# Shaping a minibinder for a MaoC-like protein

Our target is a MaoC-like domain-containing protein from Actinomycetes, possibly a single domain of it. The site combines helices, loops and a strand whose backbone is available for pairing.

Target sequence: MSVLPEVGQIHSMVVCDEVTRTQIVQYAGVSGDFSPLHTDEPAARSAGKASIMGHGMMTMALSSRVVTSWFGIESLRTFSARFTAPVWPGDRLTTTATIAAVDIHGSCARVQITLKTTNDDGRLVLHGDAAVAIDFGSKPK

Starting 72-residue binder: MSYLRLAFFLGEKIEKNLKEGGDIILEVEKDGETRTATLIYADPDQYSEFSDVQKLGNDPDSPVAVTIEFNK

Co-folded model of the target and the binder:
Amino acid sequence: MSVLPEVGQIHSMVVCDEVTRTQIVQYAGVSGDFSPLHTDEPAARSAGKASIMGHGMMTMALSSRVVTSWFGIESLRTFSARFTAPVWPGDRLTTTATIAAVDIHGSCARVQITLKTTNDDGRLVLHGDAAVAIDFGSKPK
Amino acid sequence: MSYLRLAFFLGEKIEKNLKEGGDIILEVEKDGETRTATLIYADPDQYSEFSDVQKLGNDPDSPVAVTIEFNK
Repeated sequence: MSVLPEVGQIHSMVVCDEVTRTQIVQYAGVSGDFSPLHTDEPAARSAGKASIMGHGMMTMALSSRVVTSWFGIESLRTFSARFTAPVWPGDRLTTTATIAAVDIHGSCARVQITLKTTNDDGRLVLHGDAAVAIDFGSKPK
Repeated sequence: MSYLRLAFFLGEKIEKNLKEGGDIILEVEKDGETRTATLIYADPDQYSEFSDVQKLGNDPDSPVAVTIEFNK
């Protein structure tokens, strides 16, 4: 891979092989979000849902792996997400990142990235944007 | 198993950013309204509001958009 990416370049990866109820419970515990639609199968079904569902920000965290695997965790400056459909137990999630812009300022670049996360049926569950900062000069950080 | 680490991936970035003196800005848009929380290292009065805004970002009953900025 070159030091700087090119506009239109794409990177895709499976960010979650299978969303599980255990993962959702783990995220509930660490986030403090125990809303019944994430934790209570009878409550979720009474609300008209097929089952409990994943937290939006869990999907966001999983989706960020496409950016950090590409550019490293230290480069991430901004991550935005809109959640476009529920994430269900059993889903396999794939995120595709596309370089939208590269803005160079001296020995540093700000890279804008668009993201889409789909399940194994091709259903869009997240549409997002990220900004990363790359220092391609020789100075230590 | 590393699933917990994956779920905390942004949490690791948050902790590193705060330790290096940068703020974390969390912004959640729900139902046309925007709430923003800022977390500053060693300011425990801000943790409760940050948690409340985070929970708003996970609301399953409404369209939600979430933005996280790492100001370092």

Every structure and effect on binding here is computed, not measured. Substitutions are always in the binder, and each design is compared with the best so far, the template.

## 1. Phe9→Leu, Ile68→Ala

This design scores level with the start, which remains our template. Leu9 touches target Arg65, where Phe9 touched target Thr68. Ala68 loses the packing on target Met60 but keeps its backbone hydrogen bond to target Phe79, which may explain the tolerance.

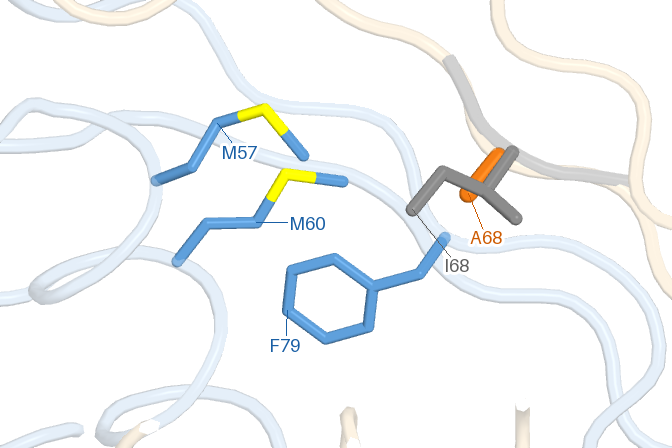
Ile68→Ala near target Met60 and Phe79, with the old side chain gray, the new one orange and target residues blue. Each close-up shows one of several predicted models, with close polar atoms joined by dashes; the text goes by what most predictions agree on, which may be fewer bonds.

## 2. Asp61→Met, Val64→Leu

The pair is predicted to weaken binding. In the template, Asp61 grazes target Leu37, while Val64 packs and pairs its backbone with target Phe83. The variant cannot be placed reliably, so we have no new contacts to explain the loss.

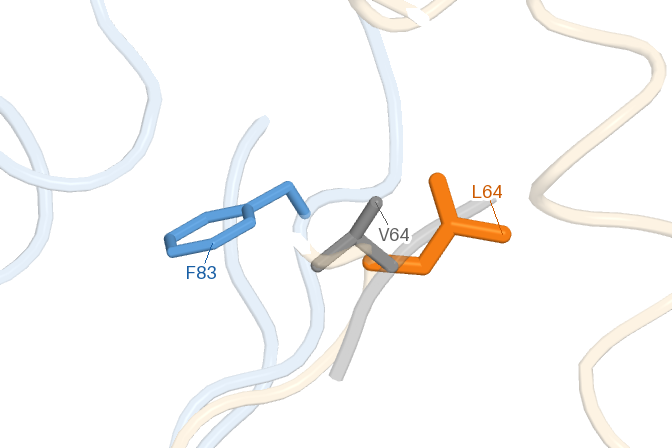
Val64→Leu beside target Phe83.

## 3. Phe9→Gln, Lys13→Trp, Asp61→Phe, Thr67→Phe

These four score below the template. Lys13 originally hydrogen-bonds to the target backbone at Glu74 and Leu76, and Thr67 to target Ser80. Bulky rings might disrupt those bonds, but the new binding mode is uncertain.

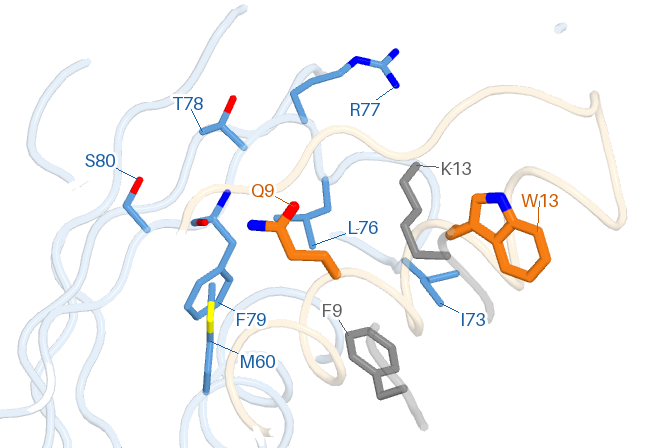
Lys13→Trp and Phe9→Gln, overlaid on the template's pose, near target Ile73, Leu76 and Arg77.

## 4. Lys16→Arg, Phe70→Glu

These substitutions are predicted to impair binding. Arginine could in principle preserve Lys16's salt bridge to target Glu74, so I suspect the loss of Phe70's ring against target Leu76 and Arg77. Without a dependable pose, that remains a guess.

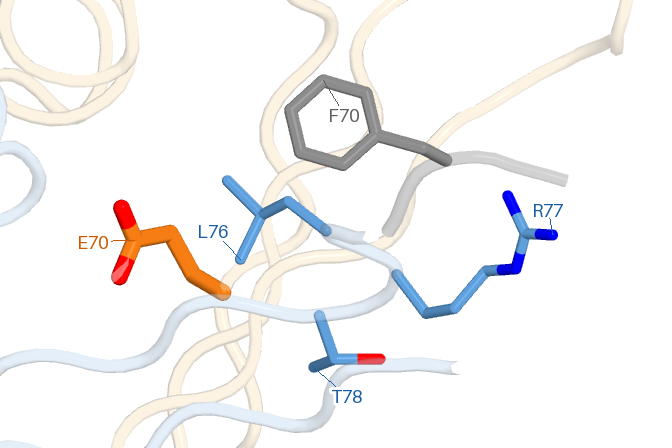
Phe70→Glu, overlaid on the template's pose, beside target Leu76 and Arg77.

## 5. Gln54→Ala, Ile68→Leu

This design scores above the template and replaces it. Ala54 gives up a hydrogen bond to the backbone of target Ser31 but still meets target Met57. Leu68 keeps isoleucine's partners, target Met60 and Phe79. Leucine may fit more comfortably, though the contacts don't explain the gain.

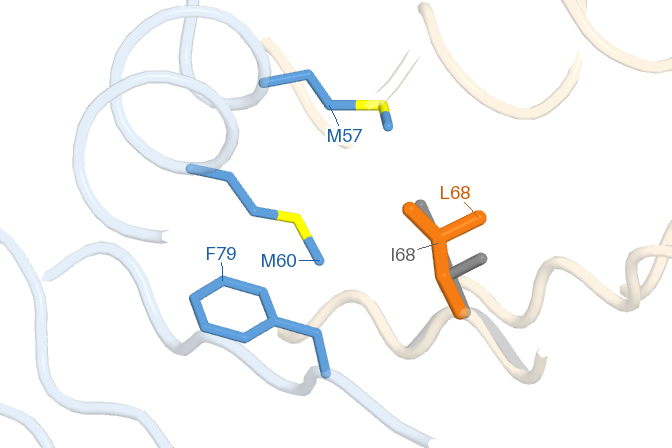
Ile68→Leu near target Met57, Met60 and Phe79.

## 6. Phe9→Glu, Asn17→Thr

Together these are predicted to strengthen binding, and we carry both forward. Where Phe9 rested against target Arg65, Glu9 forms a salt bridge with it and packs against target Thr68. Position 17 has no stable partner either way, so charge pairing is the likelier cause.

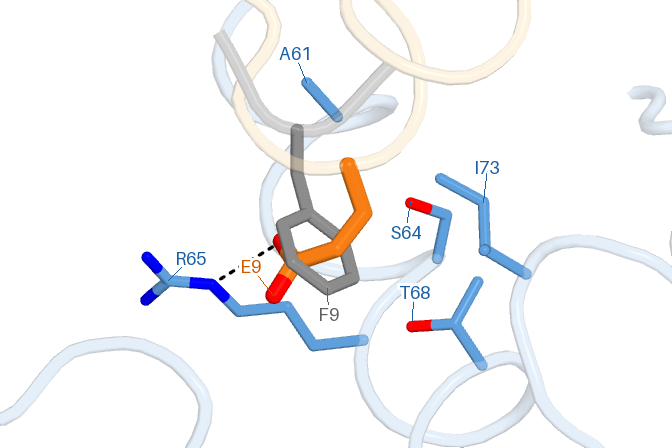
Phe9→Glu near target Arg65 and Thr68.

## 7. Phe8→Val, Pro60→Tyr, Phe70→Trp

The result scores below the template. Val8 loses the ring's contacts with target Ala61 and Leu62, and Tyr60 trades target Leu37 and His38 for target Pro86. Trp70 reaches further along the target strand, but apparently that extra contact doesn't compensate.

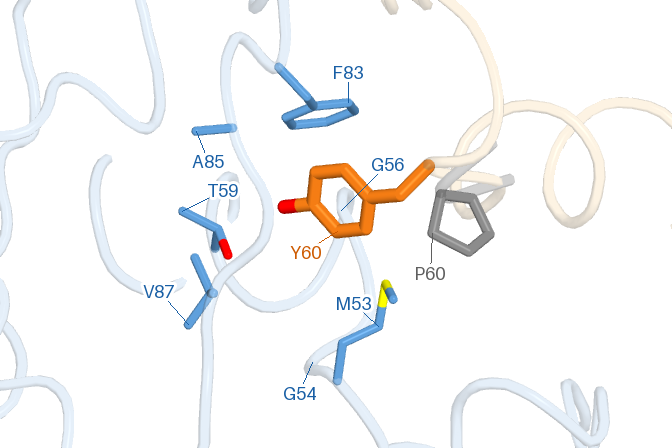
Pro60→Tyr near target Met53 and Phe83.

## 8. Phe8→Tyr, Glu9→His, Glu29→Asp, Val64→Phe

This combination is predicted to weaken binding. His9 loses the salt bridge to target Arg65, and the shorter Asp29 loses the one to target Arg82. Phe64 still touches target Phe83, but their backbone bond disappears. Any of these could contribute.

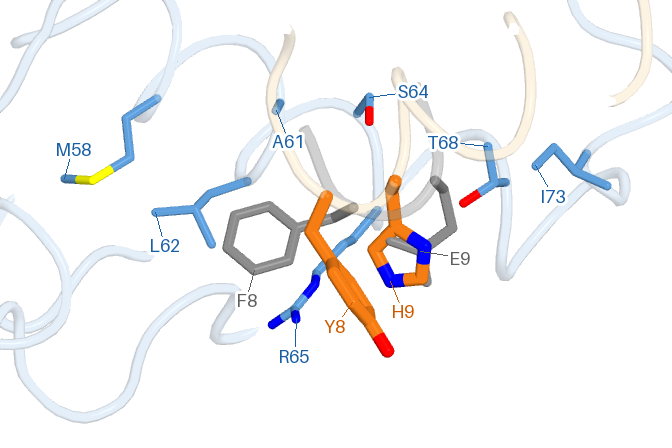
Glu9→His and Phe8→Tyr near target Ala61, Leu62 and Arg65.

## 9. Leu10→Val, Ala65→Gln

Here the design scores below the template. The shorter Val10 keeps target Ala61 but no longer reaches target Ser64. Gln65 gains a hydrogen bond to target Arg82, while binder Glu29 loses its salt bridge there. Looser helix packing may be part of the cost.

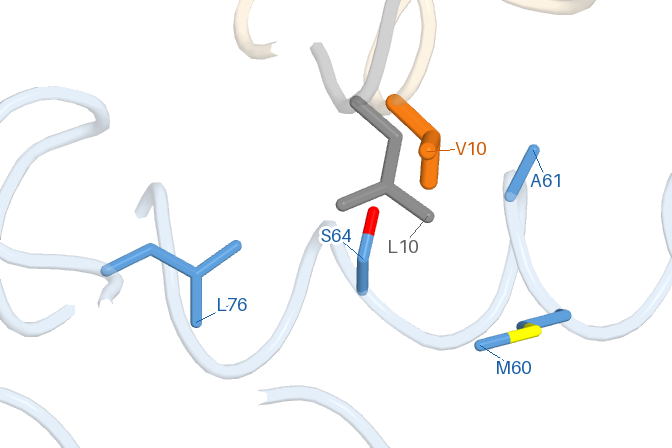
Leu10→Val near target Met60, Ala61 and Ser64.

## 10. Ser2→Tyr, Leu6→Ile, Glu29→Asp, Val66→Leu

The set is predicted to impair binding. Ile6 loses target Val30, Asp29 loses target Arg82, and Leu66 loses target Phe83. Valine's compact, branched shape suits strands and may fit position 66 better, although this design doesn't isolate it.

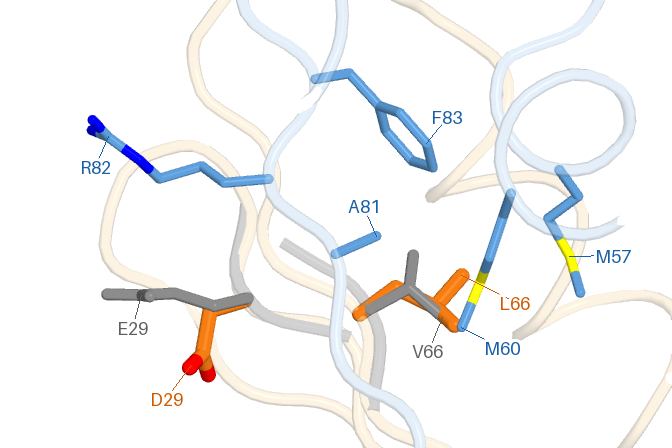
Val66→Leu and Glu29→Asp near target Met57, Met60, Arg82 and Phe83.

## 11. Lys13→Tyr, Ala65→Leu

Predicted binding hardly changes, so the template stays. Tyr13 preserves lysine's hydrogen bonds to the target backbone and removes a positive charge near target Arg77. Leu65 adds contact with target Ala81, but binder Glu29 loses its salt bridge. Gains and losses may cancel.

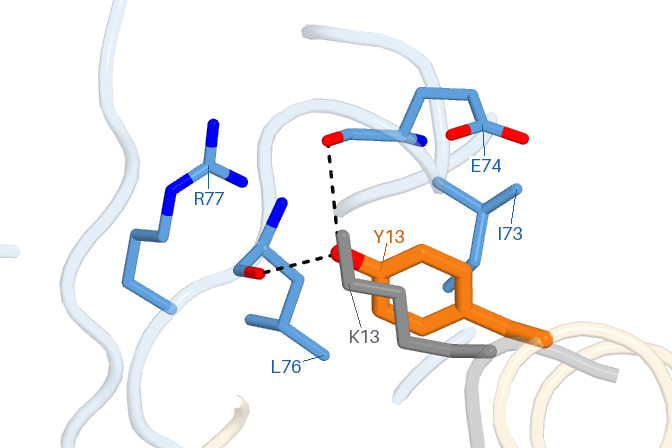
Lys13→Tyr beside target Ile73, Glu74, Leu76 and Arg77.

## 12. Arg5→Phe, Gly57→Ala

This pair is predicted to improve binding and gives us a new template. Position 5 makes no lasting contact before or after. Ala57 settles against target Met57, which glycine only brushed, and neighboring binder Asn58 gains a hydrogen bond to target Gly56's backbone. The added methyl plausibly fills a small gap and steadies the binder's second helix.

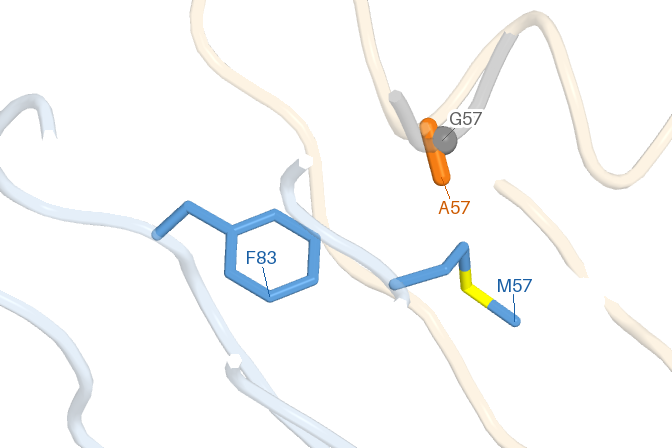
Gly57→Ala near target Met57 and Phe83.

## 13. Phe8→Glu, Lys16→Glu, Pro63→Asp

These score about even with the template and are not kept. Glu8 and Asp63 form salt bridges with target Arg65 and Arg82, respectively. Losing Phe8's packing and Lys16's bridge to target Glu74 may offset that.

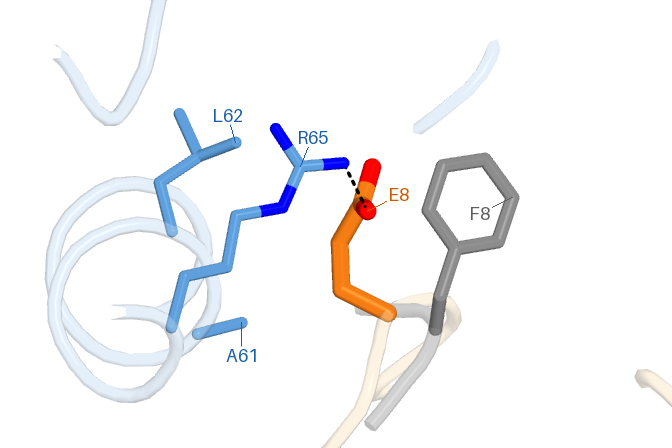
Phe8→Glu near target Ala61, Leu62 and Arg65.

## 14. Ile24→Val, Ala42→Asp, Pro63→Asp, Ala65→Ser

This design scores above the template, and all four substitutions go forward. Unlike proline, Asp63 reaches from its loop to form a salt bridge with target Arg82. Positions 24 and 42 stay off the interface, and position 65 only skims it. The bridge is the visible candidate, though the others could act through the fold.

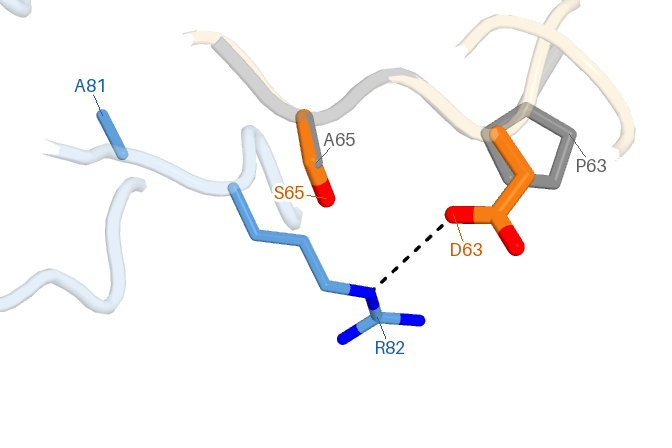
Ala65→Ser and Pro63→Asp beside target Ala81 and Arg82.

## 15. Lys16→Gln, Gln46→Lys, Ala54→Ser

The trio is predicted to strengthen binding and joins the template. Yet Gln16 gives up the salt bridge to target Glu74, position 46 has no stable partner, and Ser54, like alanine, only grazes target Met57. The contacts leave this gain unexplained.

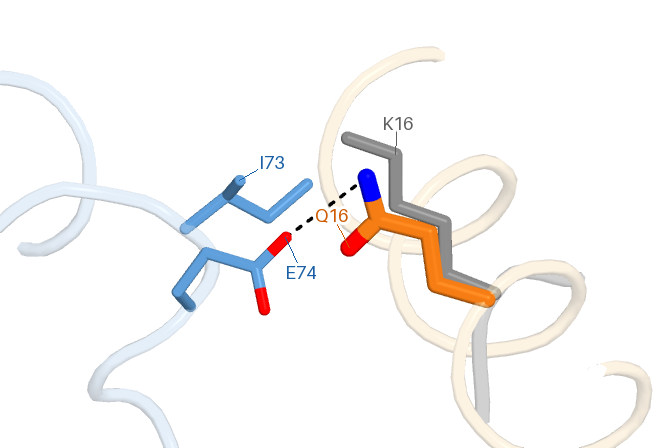
Lys16→Gln near target Ile73 and Glu74.

## 16. Gln16→Phe, Lys55→His

This pair scores far below the template. Gln16 made little contact, whereas Lys55 lay against target Gly32 and Asp33, hydrogen-bonding to the glycine's backbone. Histidine may lack the reach, but there is no trustworthy pose to check.

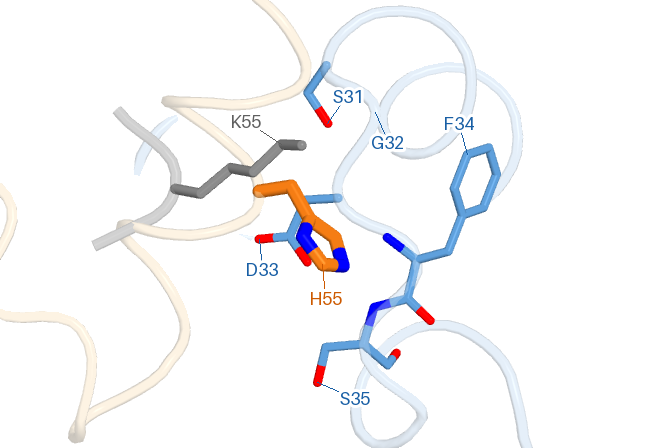
Lys55→His, overlaid on the template's pose, near target Gly32 and Asp33.

## 17. Leu4→Ile, Leu10→His, Val66→Met

These are predicted to impair binding severely. Ile4 picks up target Met57, but His10 loses target Met60 and Ala61, and Met66 loses target Phe83. The nonpolar center of the site probably tolerates changes in shape and polarity poorly.

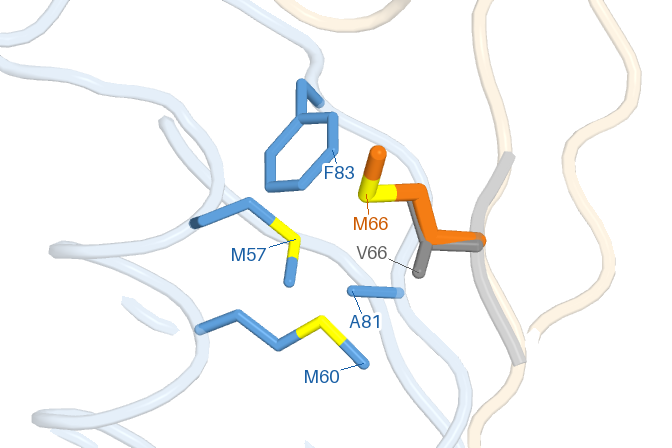
Val66→Met near target Met57, Met60 and Phe83.

## 18. Phe5→Val, Leu6→Ser, Asn58→His, Asp63→Asn

The design scores below the template. His58 keeps a hydrogen bond to target Asp33 but loses those to target His38, Gly56 and Met57. Neutral Asn63 loses the bridge to target Arg82. Positions 5 and 6 have no stable contacts, so I suspect the lost polar interactions.

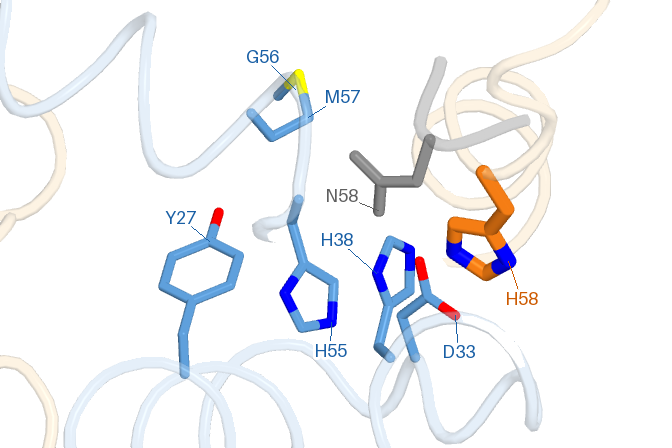
Asn58→His among target Asp33, His38, Gly56 and Met57.

## 19. Phe5→Asp, Glu9→Trp, Asn58→Gln, Leu68→Gln

This set is predicted to weaken binding sharply. Trp9 cannot keep the salt bridge to target Arg65. Of asparagine's hydrogen bonds, the longer Gln58 retains only that to target Gly56. Gln68 keeps its contacts but sets a polar group against target Met60. Several costs may add up.

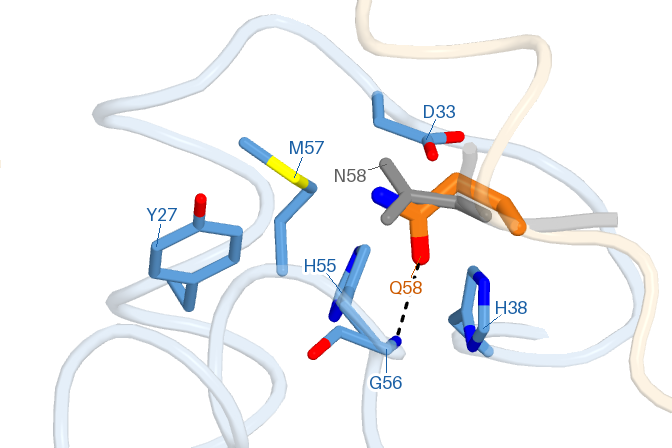
Asn58→Gln among target Asp33, His55 and Gly56.

## What this target wants

Design 15 is our best overall, scoring far above the start with a confidently predicted interface.

Final sequence: MSYLFLAFELGEKIEQTLKEGGDVILEVEKDGETRTATLIYDDPDKYSEFSDVSKLANDPDSDVSVTLEFNK

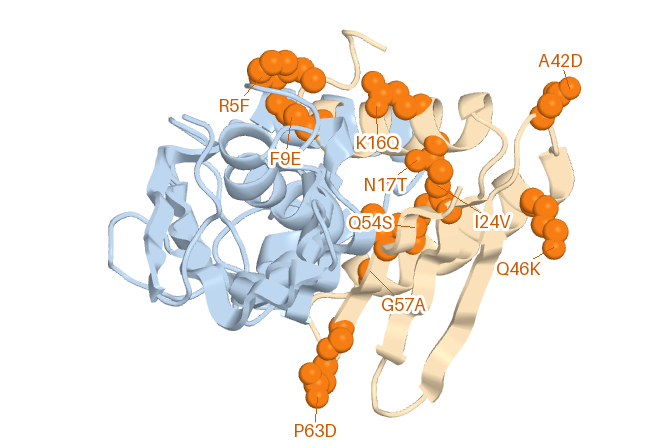
The final complex, with the target pale blue, the binder pale orange and side chains that differ from the start as orange spheres.

Because substitutions came in groups, these preferences are inferences. The predictions favor a binder strand paired with the target's backbone from Arg77 to Phe83, presenting nonpolar side chains: compact Val64 and Val66, then Leu68 and Phe70. From the binder's helices, Leu10 and Ala57 add packing around target Met60 and Met57.

Around that center, they favor precisely sized polar groups, with binder Asn58 in its hydrogen-bond network and binder Lys55 reaching target Gly32. They also favor acids at binder positions 9 and 63, facing target Arg65 and Arg82.

They disfavor enlarging the two valines, replacing Asn58, or making Leu10 or Phe70 polar. And an extra salt bridge need not improve predicted binding, so always ask what a design gives up to make it.